# Reshaping a nanobody against a MoaD/ThiS family protein

The target is a MoaD/ThiS family protein from Moorella, or possibly one domain of it. The nanobody's site covers several strands and their neighbouring loops, where exposed leucines lie among glycines, prolines and charged residues.

Target sequence: MRIAVRYLGPASSFSNTASDVLEFDRPVSLQQVLDTITARHNYNFTPPAWALLLEGRGVANENWAGILIEADAEITILPHLSGG

Starting nanobody: EVQLQASGGGFVQPGGSLRLSCAASGATGRPYLMGWFRQAPGKEREFVSAIYASDGSTHYYADSVKGRFTISRDNSKNTVYLQMNSLRAEDTATYYCAWVYKLDGGDLRMYWGQGTQVTVSS

In silico complex, binder last:
Amino acid sequence: MRIAVRYLGPASSFSNTASDVLEFDRPVSLQQVLDTITARHNYNFTPPAWALLLEGRGVANENWAGILIEADAEITILPHLSGG
Amino acid sequence: EVQLQASGGGFVQPGGSLRLSCAASGATGRPYLMGWFRQAPGKEREFVSAIYASDGSTHYYADSVKGRFTISRDNSKNTVYLQMNSLRAEDTATYYCAWVYKLDGGDLRMYWGQGTQVTVSS
């Protein structure tokens, strides 16, 4: 199972890369994917500073641990800007 | 629904320039962040540049294109541009625009264009 990760804007500066491909041999939670990114890049992408899109759709902070990824997927990490 | 039309690709010699355009039509929420990605054969799609919709002056570039590419927008035409100067063979890729919208309630939604081919070769 391959998960493509795209780092948009300043996220790419903190990851020191524009993208990753992560491979898992079983379904994983979105939080497990984030923990893998942290281990690989020594930077922890967390709310509220960062937003996350799974298959182009925003994921609420409280849902990260409950979302299971069971097939190839795309994740986008981008800055969360407060209004105003 | 949102539709994104990317254009401006082509063939160019090393050192040359191209200008890509990405026009959005349709409506959902408000534009939040707009940008460009590229994918060379055998590689993953990678971030190139992005610009925020709200202030127009905040922009980001991948290290590989800094100083050579310039992102801009024209809100009256709902269009984002990528000016590519000093092109190199390694810039050869399909370039995709992507727009992130902020929906009512604050949710984000990302849309992709179909891509435009850029080929840099002598």

All structures and outcomes here are computational predictions, and none has been tested experimentally. Numbering runs sequentially along each chain rather than following an antibody scheme. Each mutant is made from and compared with the reference, meaning the best design so far, initially the starting nanobody.

## 1. A50W

A50W, in CDR2, is predicted to bind more weakly. The binder's Ala50 only grazes target Leu8, and with tryptophan there the nanobody has no reliable placement. A light contact need not mean spare room, and the indole is probably too large for this spot.

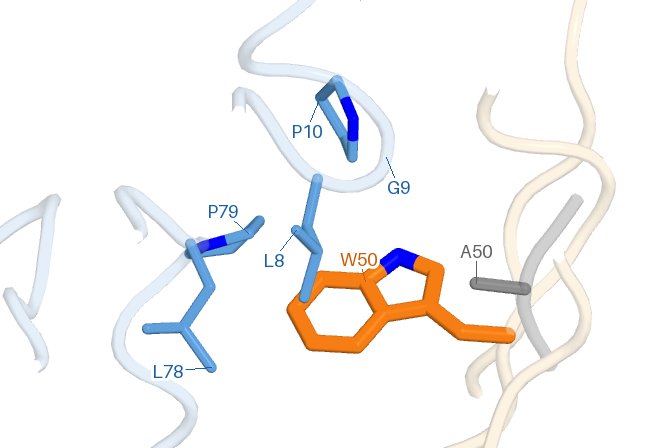
A50W near target Leu8, Gly9 and Pro79, with the old side chain gray, the new one orange and target residues blue. Throughout, dashed lines are the polar contacts of just the one model drawn; a bond that most other predictions lack is treated as absent in the text.

## 2. Y32N and K102R

Pairing Y32N in CDR1 with K102R in CDR3 is expected to reduce affinity. The binder's Tyr32 lies against target Leu78 and Leu81 and hydrogen-bonds to the backbone of Pro79 and Leu81, while its Lys102 has no consistent partner. The mutant's binding mode is uncertain. Losing the tyrosine is the likelier cause, although the replacements are not separated.

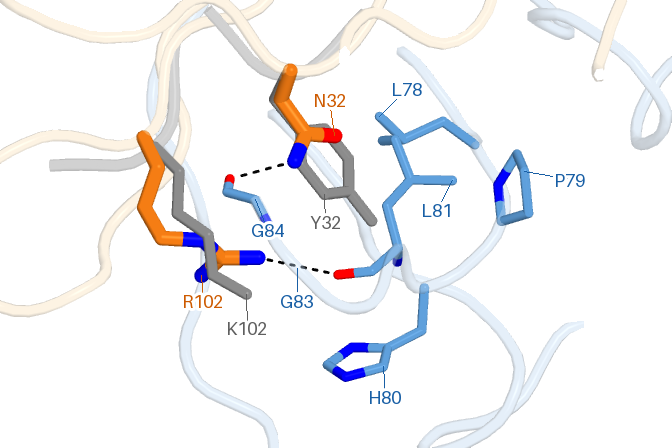
Y32N and K102R with target Leu78, Pro79, Leu81 and Gly84.

## 3. Y52A

With Y52A in CDR2, predicted binding is stronger. Tyrosine rests on target Pro79 and Leu81, whereas alanine hardly reaches Leu81. Nearby, binder Leu33 gains contact with target Leu81, and binder Tyr32 loses its hydrogen bond to target Pro79. Removing the bulky ring may let CDR1 settle more comfortably. Y52A enters the reference.

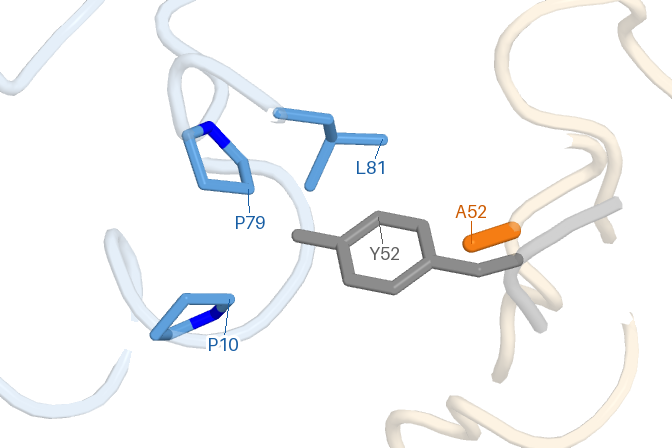
Y52A beside target Pro10, Pro79 and Leu81.

## 4. Y32W

Predicted affinity decreases sharply with Y32W. Tryptophan still meets target Leu78 and Leu81, and touches His80 instead of Gly84, but the hydrogen bond to the Leu81 backbone disappears. An aromatic ring alone seems insufficient here, perhaps because tyrosine both fits the leucines and places a hydroxyl against the backbone.

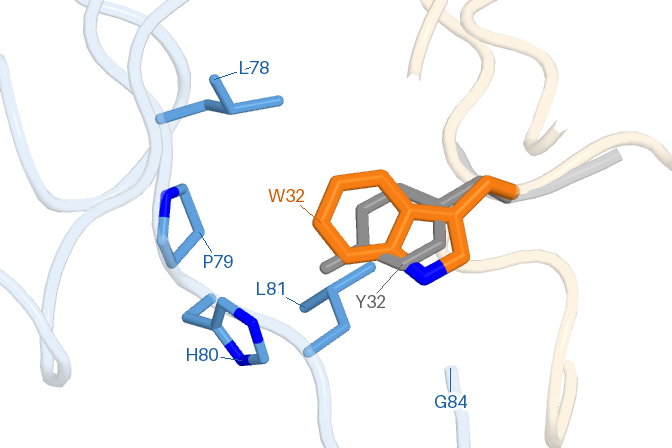
Y32W among target Leu78, His80, Leu81 and Gly84.

## 5. Y32Q and M110H

The mutant carrying Y32Q and the CDR3 replacement M110H comes out far behind in the prediction. In the reference, binder Met110 lies on target Leu53 and Gly56, pairing its backbone with that of Gly56, while binder Tyr32 covers target Leu78 and Leu81. No dependable complex emerges for the mutant. Both replacements make leucine-facing side chains more polar, so either could be responsible.

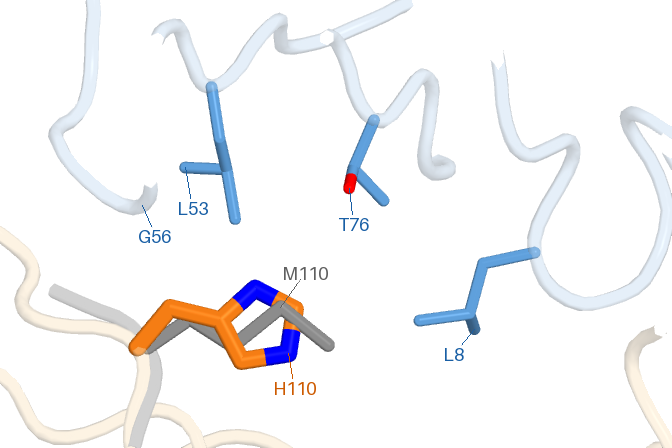
M110H, overlaid on the earlier design's pose, with target Leu53, Gly56 and Thr76.

## 6. M110L

M110L is expected to enhance affinity. Leucine keeps methionine's contacts with target Leu53 and Gly56, including the backbone hydrogen bond, so the contacts do not explain the gain. It does preserve the nonpolar character and approximate size of the side chain. The reference now carries Y52A and M110L.

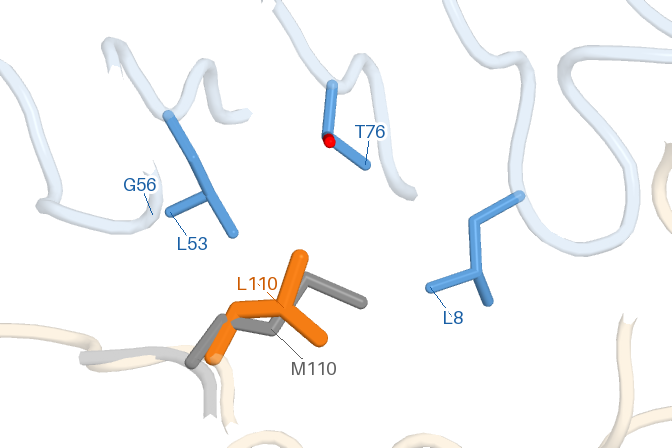
M110L facing target Leu8, Leu53, Gly56 and Thr76.

## 7. L108E and R109S

Together, the CDR3 replacements L108E and R109S make predicted binding much weaker. Binder Leu108 normally touches target Leu53 and forms a backbone hydrogen bond with Gly58, while binder Arg109 leans on the like-charged target Arg57. The mutant cannot be placed with confidence. Any relief of charge repulsion may be outweighed by putting a carboxylate against leucine, though neither replacement is tested alone.

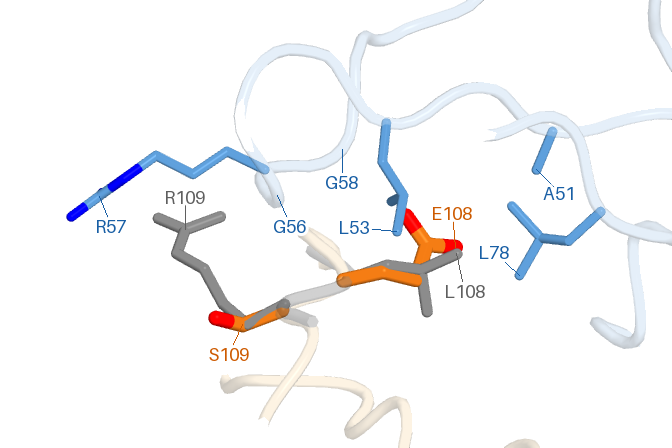
L108E and R109S alongside target Leu53, Arg57 and Gly58.

## 8. Y101F

Y101F, also in CDR3, comes out ahead in the prediction. Neither ring makes lasting contact with the target. Elsewhere, binder Phe47 gains a backbone hydrogen bond with target Ala18, and binder Leu110 reaches target Thr76. The benefit of removing the hydroxyl is therefore probably indirect, perhaps through loop shape. Y101F is carried forward.

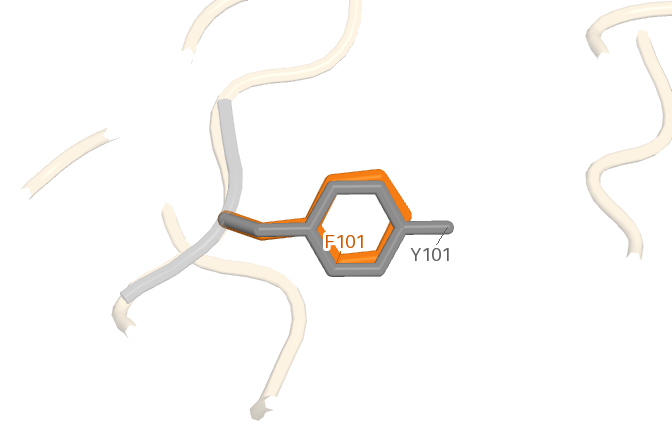
Y101F, with no target residue near enough to be drawn.

## 9. R109E and L110W

Combining R109E with L110W is expected to reduce affinity greatly. Binder Arg109 neighbours target Arg57, and binder Leu110 fits against target Leu53, Gly56 and Thr76. Glutamate could in principle attract that arginine, but there is no trustworthy mutant structure to show it. Tryptophan may overfill the leucine's space, and the pair cannot tell us what the charge reversal does alone.

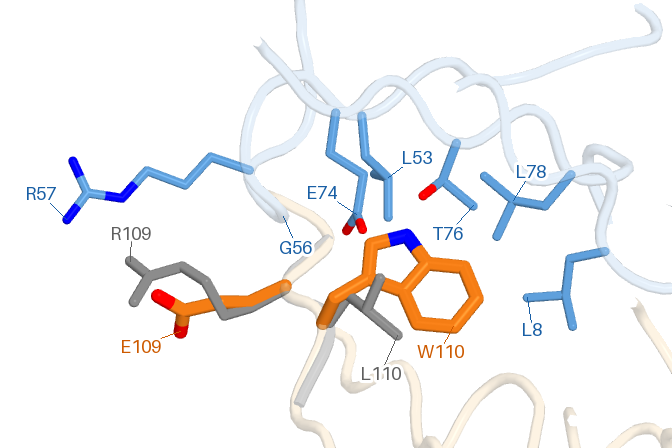
R109E and L110W, superimposed on the earlier design's pose, near target Leu53, Arg57 and Thr76.

## 10. L108W

The L108W mutant is predicted to bind far more weakly. Leucine's contact with target Leu53 and backbone bond to Gly58 give way to an unresolved binding mode. Since tryptophan is also hydrophobic, size or shape is the likely problem: a large ring could keep the backbones from pairing.

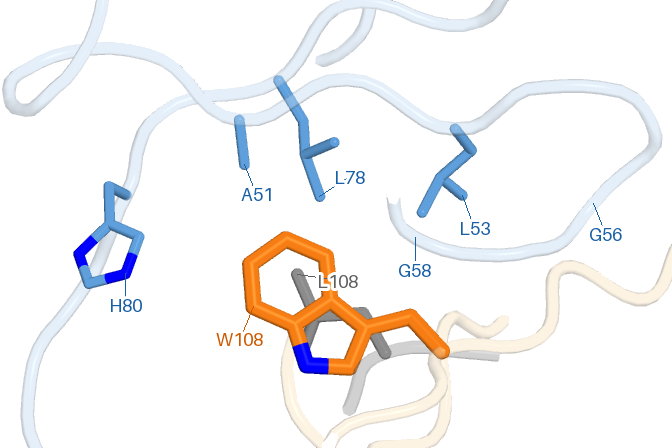
L108W with target Ala51, Leu53, Gly58 and Leu78.

## 11. V100P

V100P in CDR3 brings a large drop in predicted affinity. Valine sits against target Leu78, while the proline mutant finds no convincing position on the target. Proline restricts the backbone and removes its amide hydrogen, so it may distort the base of CDR3 as well as alter this contact.

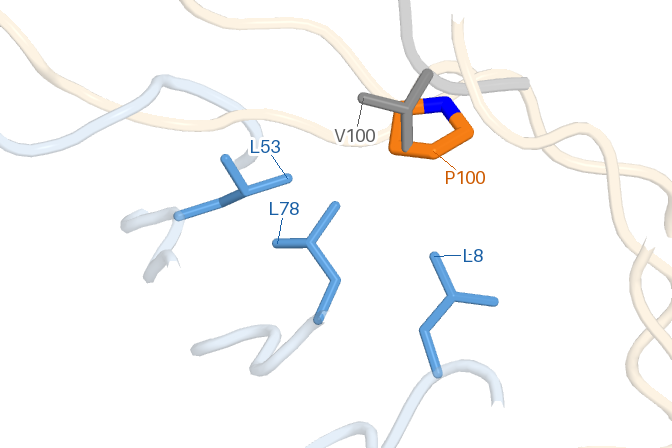
V100P, laid over the earlier design's pose, beside target Leu8, Leu53 and Leu78.

## 12. L110K

Predicted binding is much weaker with L110K. Leucine occupies an uncharged patch formed by target Leu53, Gly56 and Thr76, and with lysine the complex becomes uncertain. Partly burying an ammonium group there would probably cost hydration with little in return.

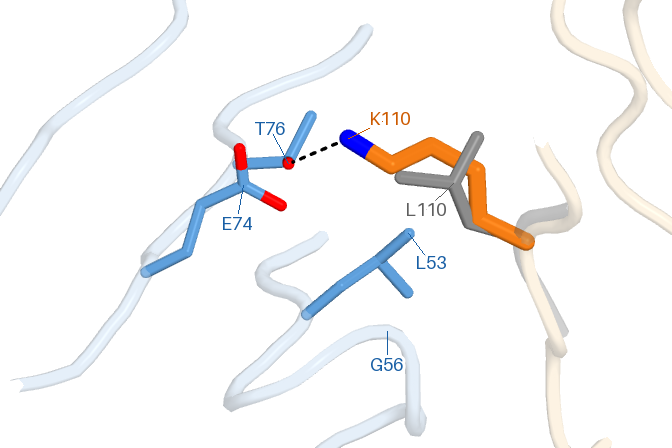
L110K near target Leu53, Gly56, Glu74 and Thr76.

## 13. L33M and A52V

Predicted affinity increases when L33M in CDR1 is combined with A52V in CDR2. Methionine retains leucine's contacts with target Leu8 and Pro79 but gives up Leu78 and Leu81, while valine rests on the Leu81 that alanine only brushed. In the binder's framework, Phe37, Arg45 and Trp112 gain packing against target Tyr7, Arg6 and Glu74, respectively.

The pair may share out the nonpolar surface in a way that seats the framework better. This mutant cannot assign credit to either replacement, and both join the reference.

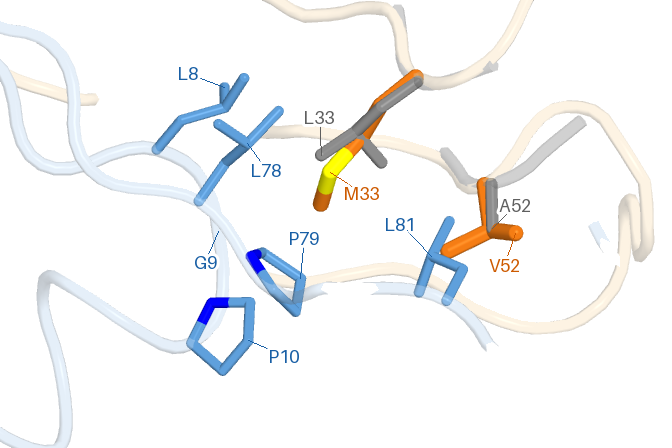
L33M and A52V with target Leu8, Leu78, Pro79 and Leu81.

## 14. L110R

L110R falls far behind the reference in the prediction. Where leucine nestles against target Leu53, Gly56 and Thr76, arginine yields no reliable arrangement. As with lysine, a long, charged side chain appears unsuited to this patch, even with target Glu74 nearby.

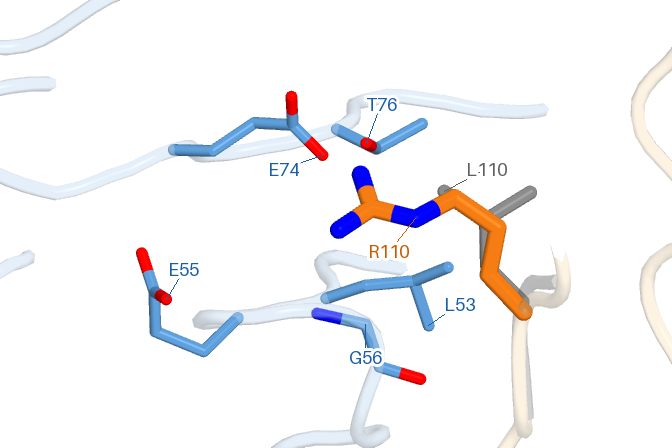
L110R, placed on the earlier design's pose, among target Leu53, Glu55, Glu74 and Thr76.

## 15. L110M

Restoring methionine with L110M leaves predicted affinity about the same. Both side chains touch target Leu53, Gly56 and Thr76, and the backbone bond to Gly56 persists. Leucine's earlier advantage thus seems to depend on the rest of the binder. The reference keeps Leu110.

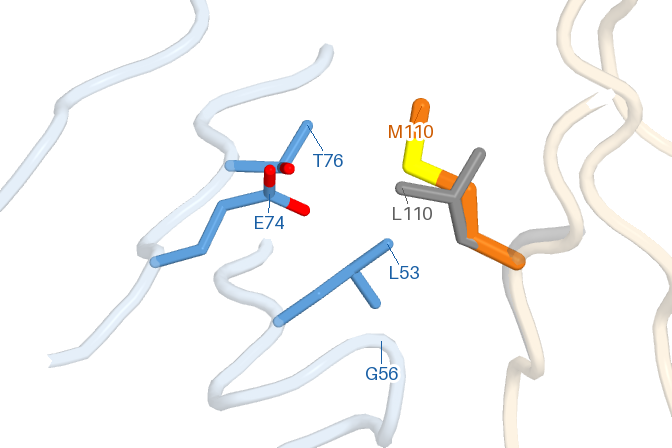
L110M beside target Leu53, Gly56 and Thr76.

## 16. L110D

L110D is expected to reduce affinity severely. Leucine's packing against target Leu53, Gly56 and Thr76 is replaced by a poorly defined complex. Aspartate is short and strongly hydrated, and with both signs of charge now faring badly, the position appears to need a nonpolar side chain.

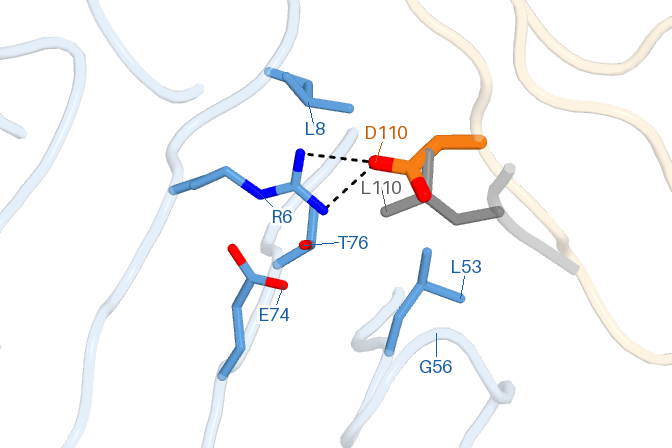
L110D with target Arg6, Leu53, Glu74 and Thr76.

## 17. M33L and L110M

The double reversion M33L and L110M is predicted to bind more weakly. Binder Leu33 regains target Leu78 and Leu81, and the contacts of binder position 110 are unchanged. However, binder Phe37 parts from target Tyr7, and binder Trp112 from target Glu74. Because L110M alone is about neutral, the loss points to M33L, suggesting that extra contacts at one residue can come at the expense of the wider fit.

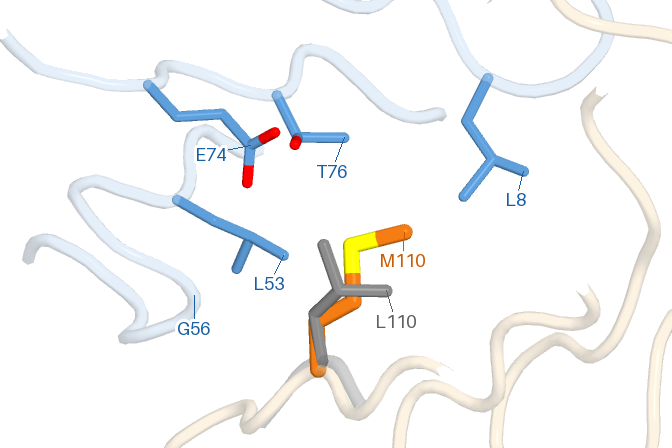
The L110M replacement near target Leu8, Leu53, Gly56 and Thr76.

## 18. V100I

With V100I, predicted affinity decreases steeply. Isoleucine meets target Leu53 instead of valine's partner, Leu78. Binder Tyr32 loses both its contact with target Leu78 and its hydrogen bond to Pro79, which the reference has regained. Binder Met33 shifts from target Pro79 to Leu81, and binder Tyr60 picks up Pro79. One added carbon seems enough to disturb the seating of CDR1.

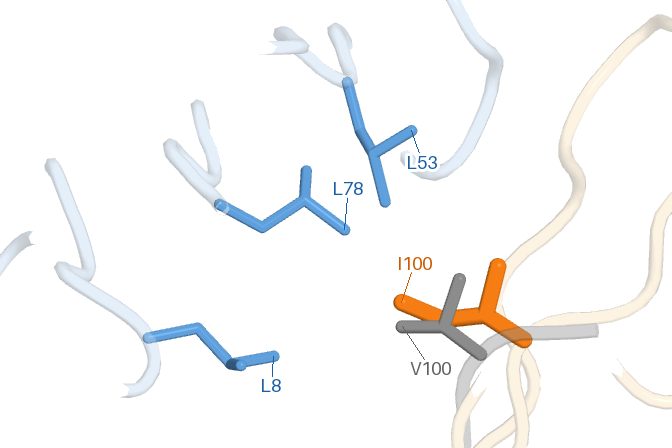
V100I facing target Leu8, Leu53 and Leu78.

## 19. L108Q and L110V

L108Q plus L110V gives much weaker predicted binding. Both binder leucines lean on target Leu53 while their backbones bond to target Gly58 and Gly56, and without them the nanobody's placement is unclear. Glutamine adds polarity, and valine is shorter and branched nearer the backbone. Either or both could undermine this stretch.

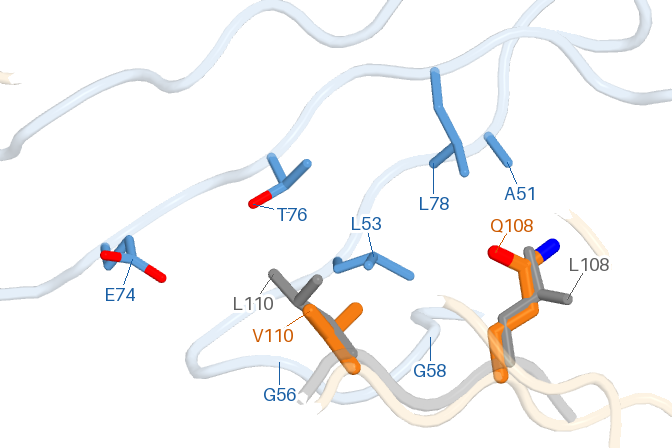
L108Q and L110V, overlaid on the earlier design's pose, with target Leu53, Gly56 and Gly58.

## The overall best design

The best design is mutant 13, which differs from the start by L33M, Y52V, Y101F and M110L. It is predicted to bind far more tightly than the starting nanobody, and its interface is modelled with confidence.

Final nanobody: EVQLQASGGGFVQPGGSLRLSCAASGATGRPYMMGWFRQAPGKEREFVSAIVASDGSTHYYADSVKGRFTISRDNSKNTVYLQMNSLRAEDTATYYCAWVFKLDGGDLRLYWGQGTQVTVSS

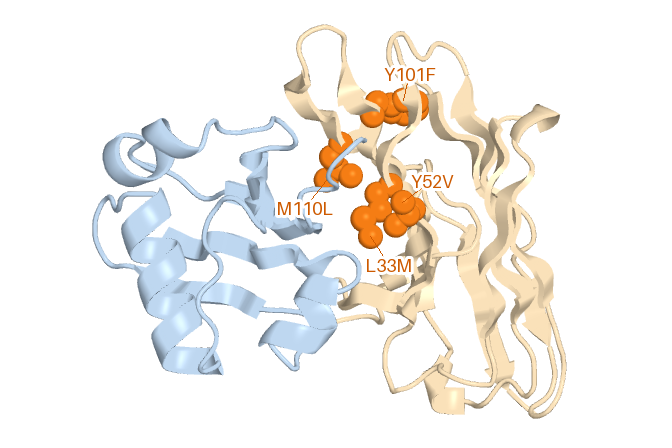
The whole final complex, with the target pale blue, the binder pale orange and side chains that differ from the start as orange spheres.

## What this target wants from a binder

The predictions favor closely fitted nonpolar side chains over the target's leucines, supported by hydrogen bonds to its backbone. Around target Leu78, Pro79 and Leu81, that means tyrosine at binder position 32, valine at 100, and methionine at 33 together with a small residue such as valine at 52. Around target Leu53, it means leucine at binder position 108 and leucine or methionine at 110, with their backbones paired to target Gly58 and Gly56. Phenylalanine is favored over tyrosine at binder position 101, apparently indirectly.

The framework also carries part of the modelled interface, although no mutant changes it. Binder Phe37 and Phe47 cover target Leu8, binder Tyr60 lies on target Gly9 and Pro10, binder Glu44 forms a salt bridge with target Arg2, and binder Trp112 hydrogen-bonds to target Glu74.

In the binder, the predictions argue against charge at 110, tryptophan at 32, 50 or 108, and proline or even isoleucine at 100. Polar replacements at 32 and 108 also look unfavorable, though they appear only in double mutants.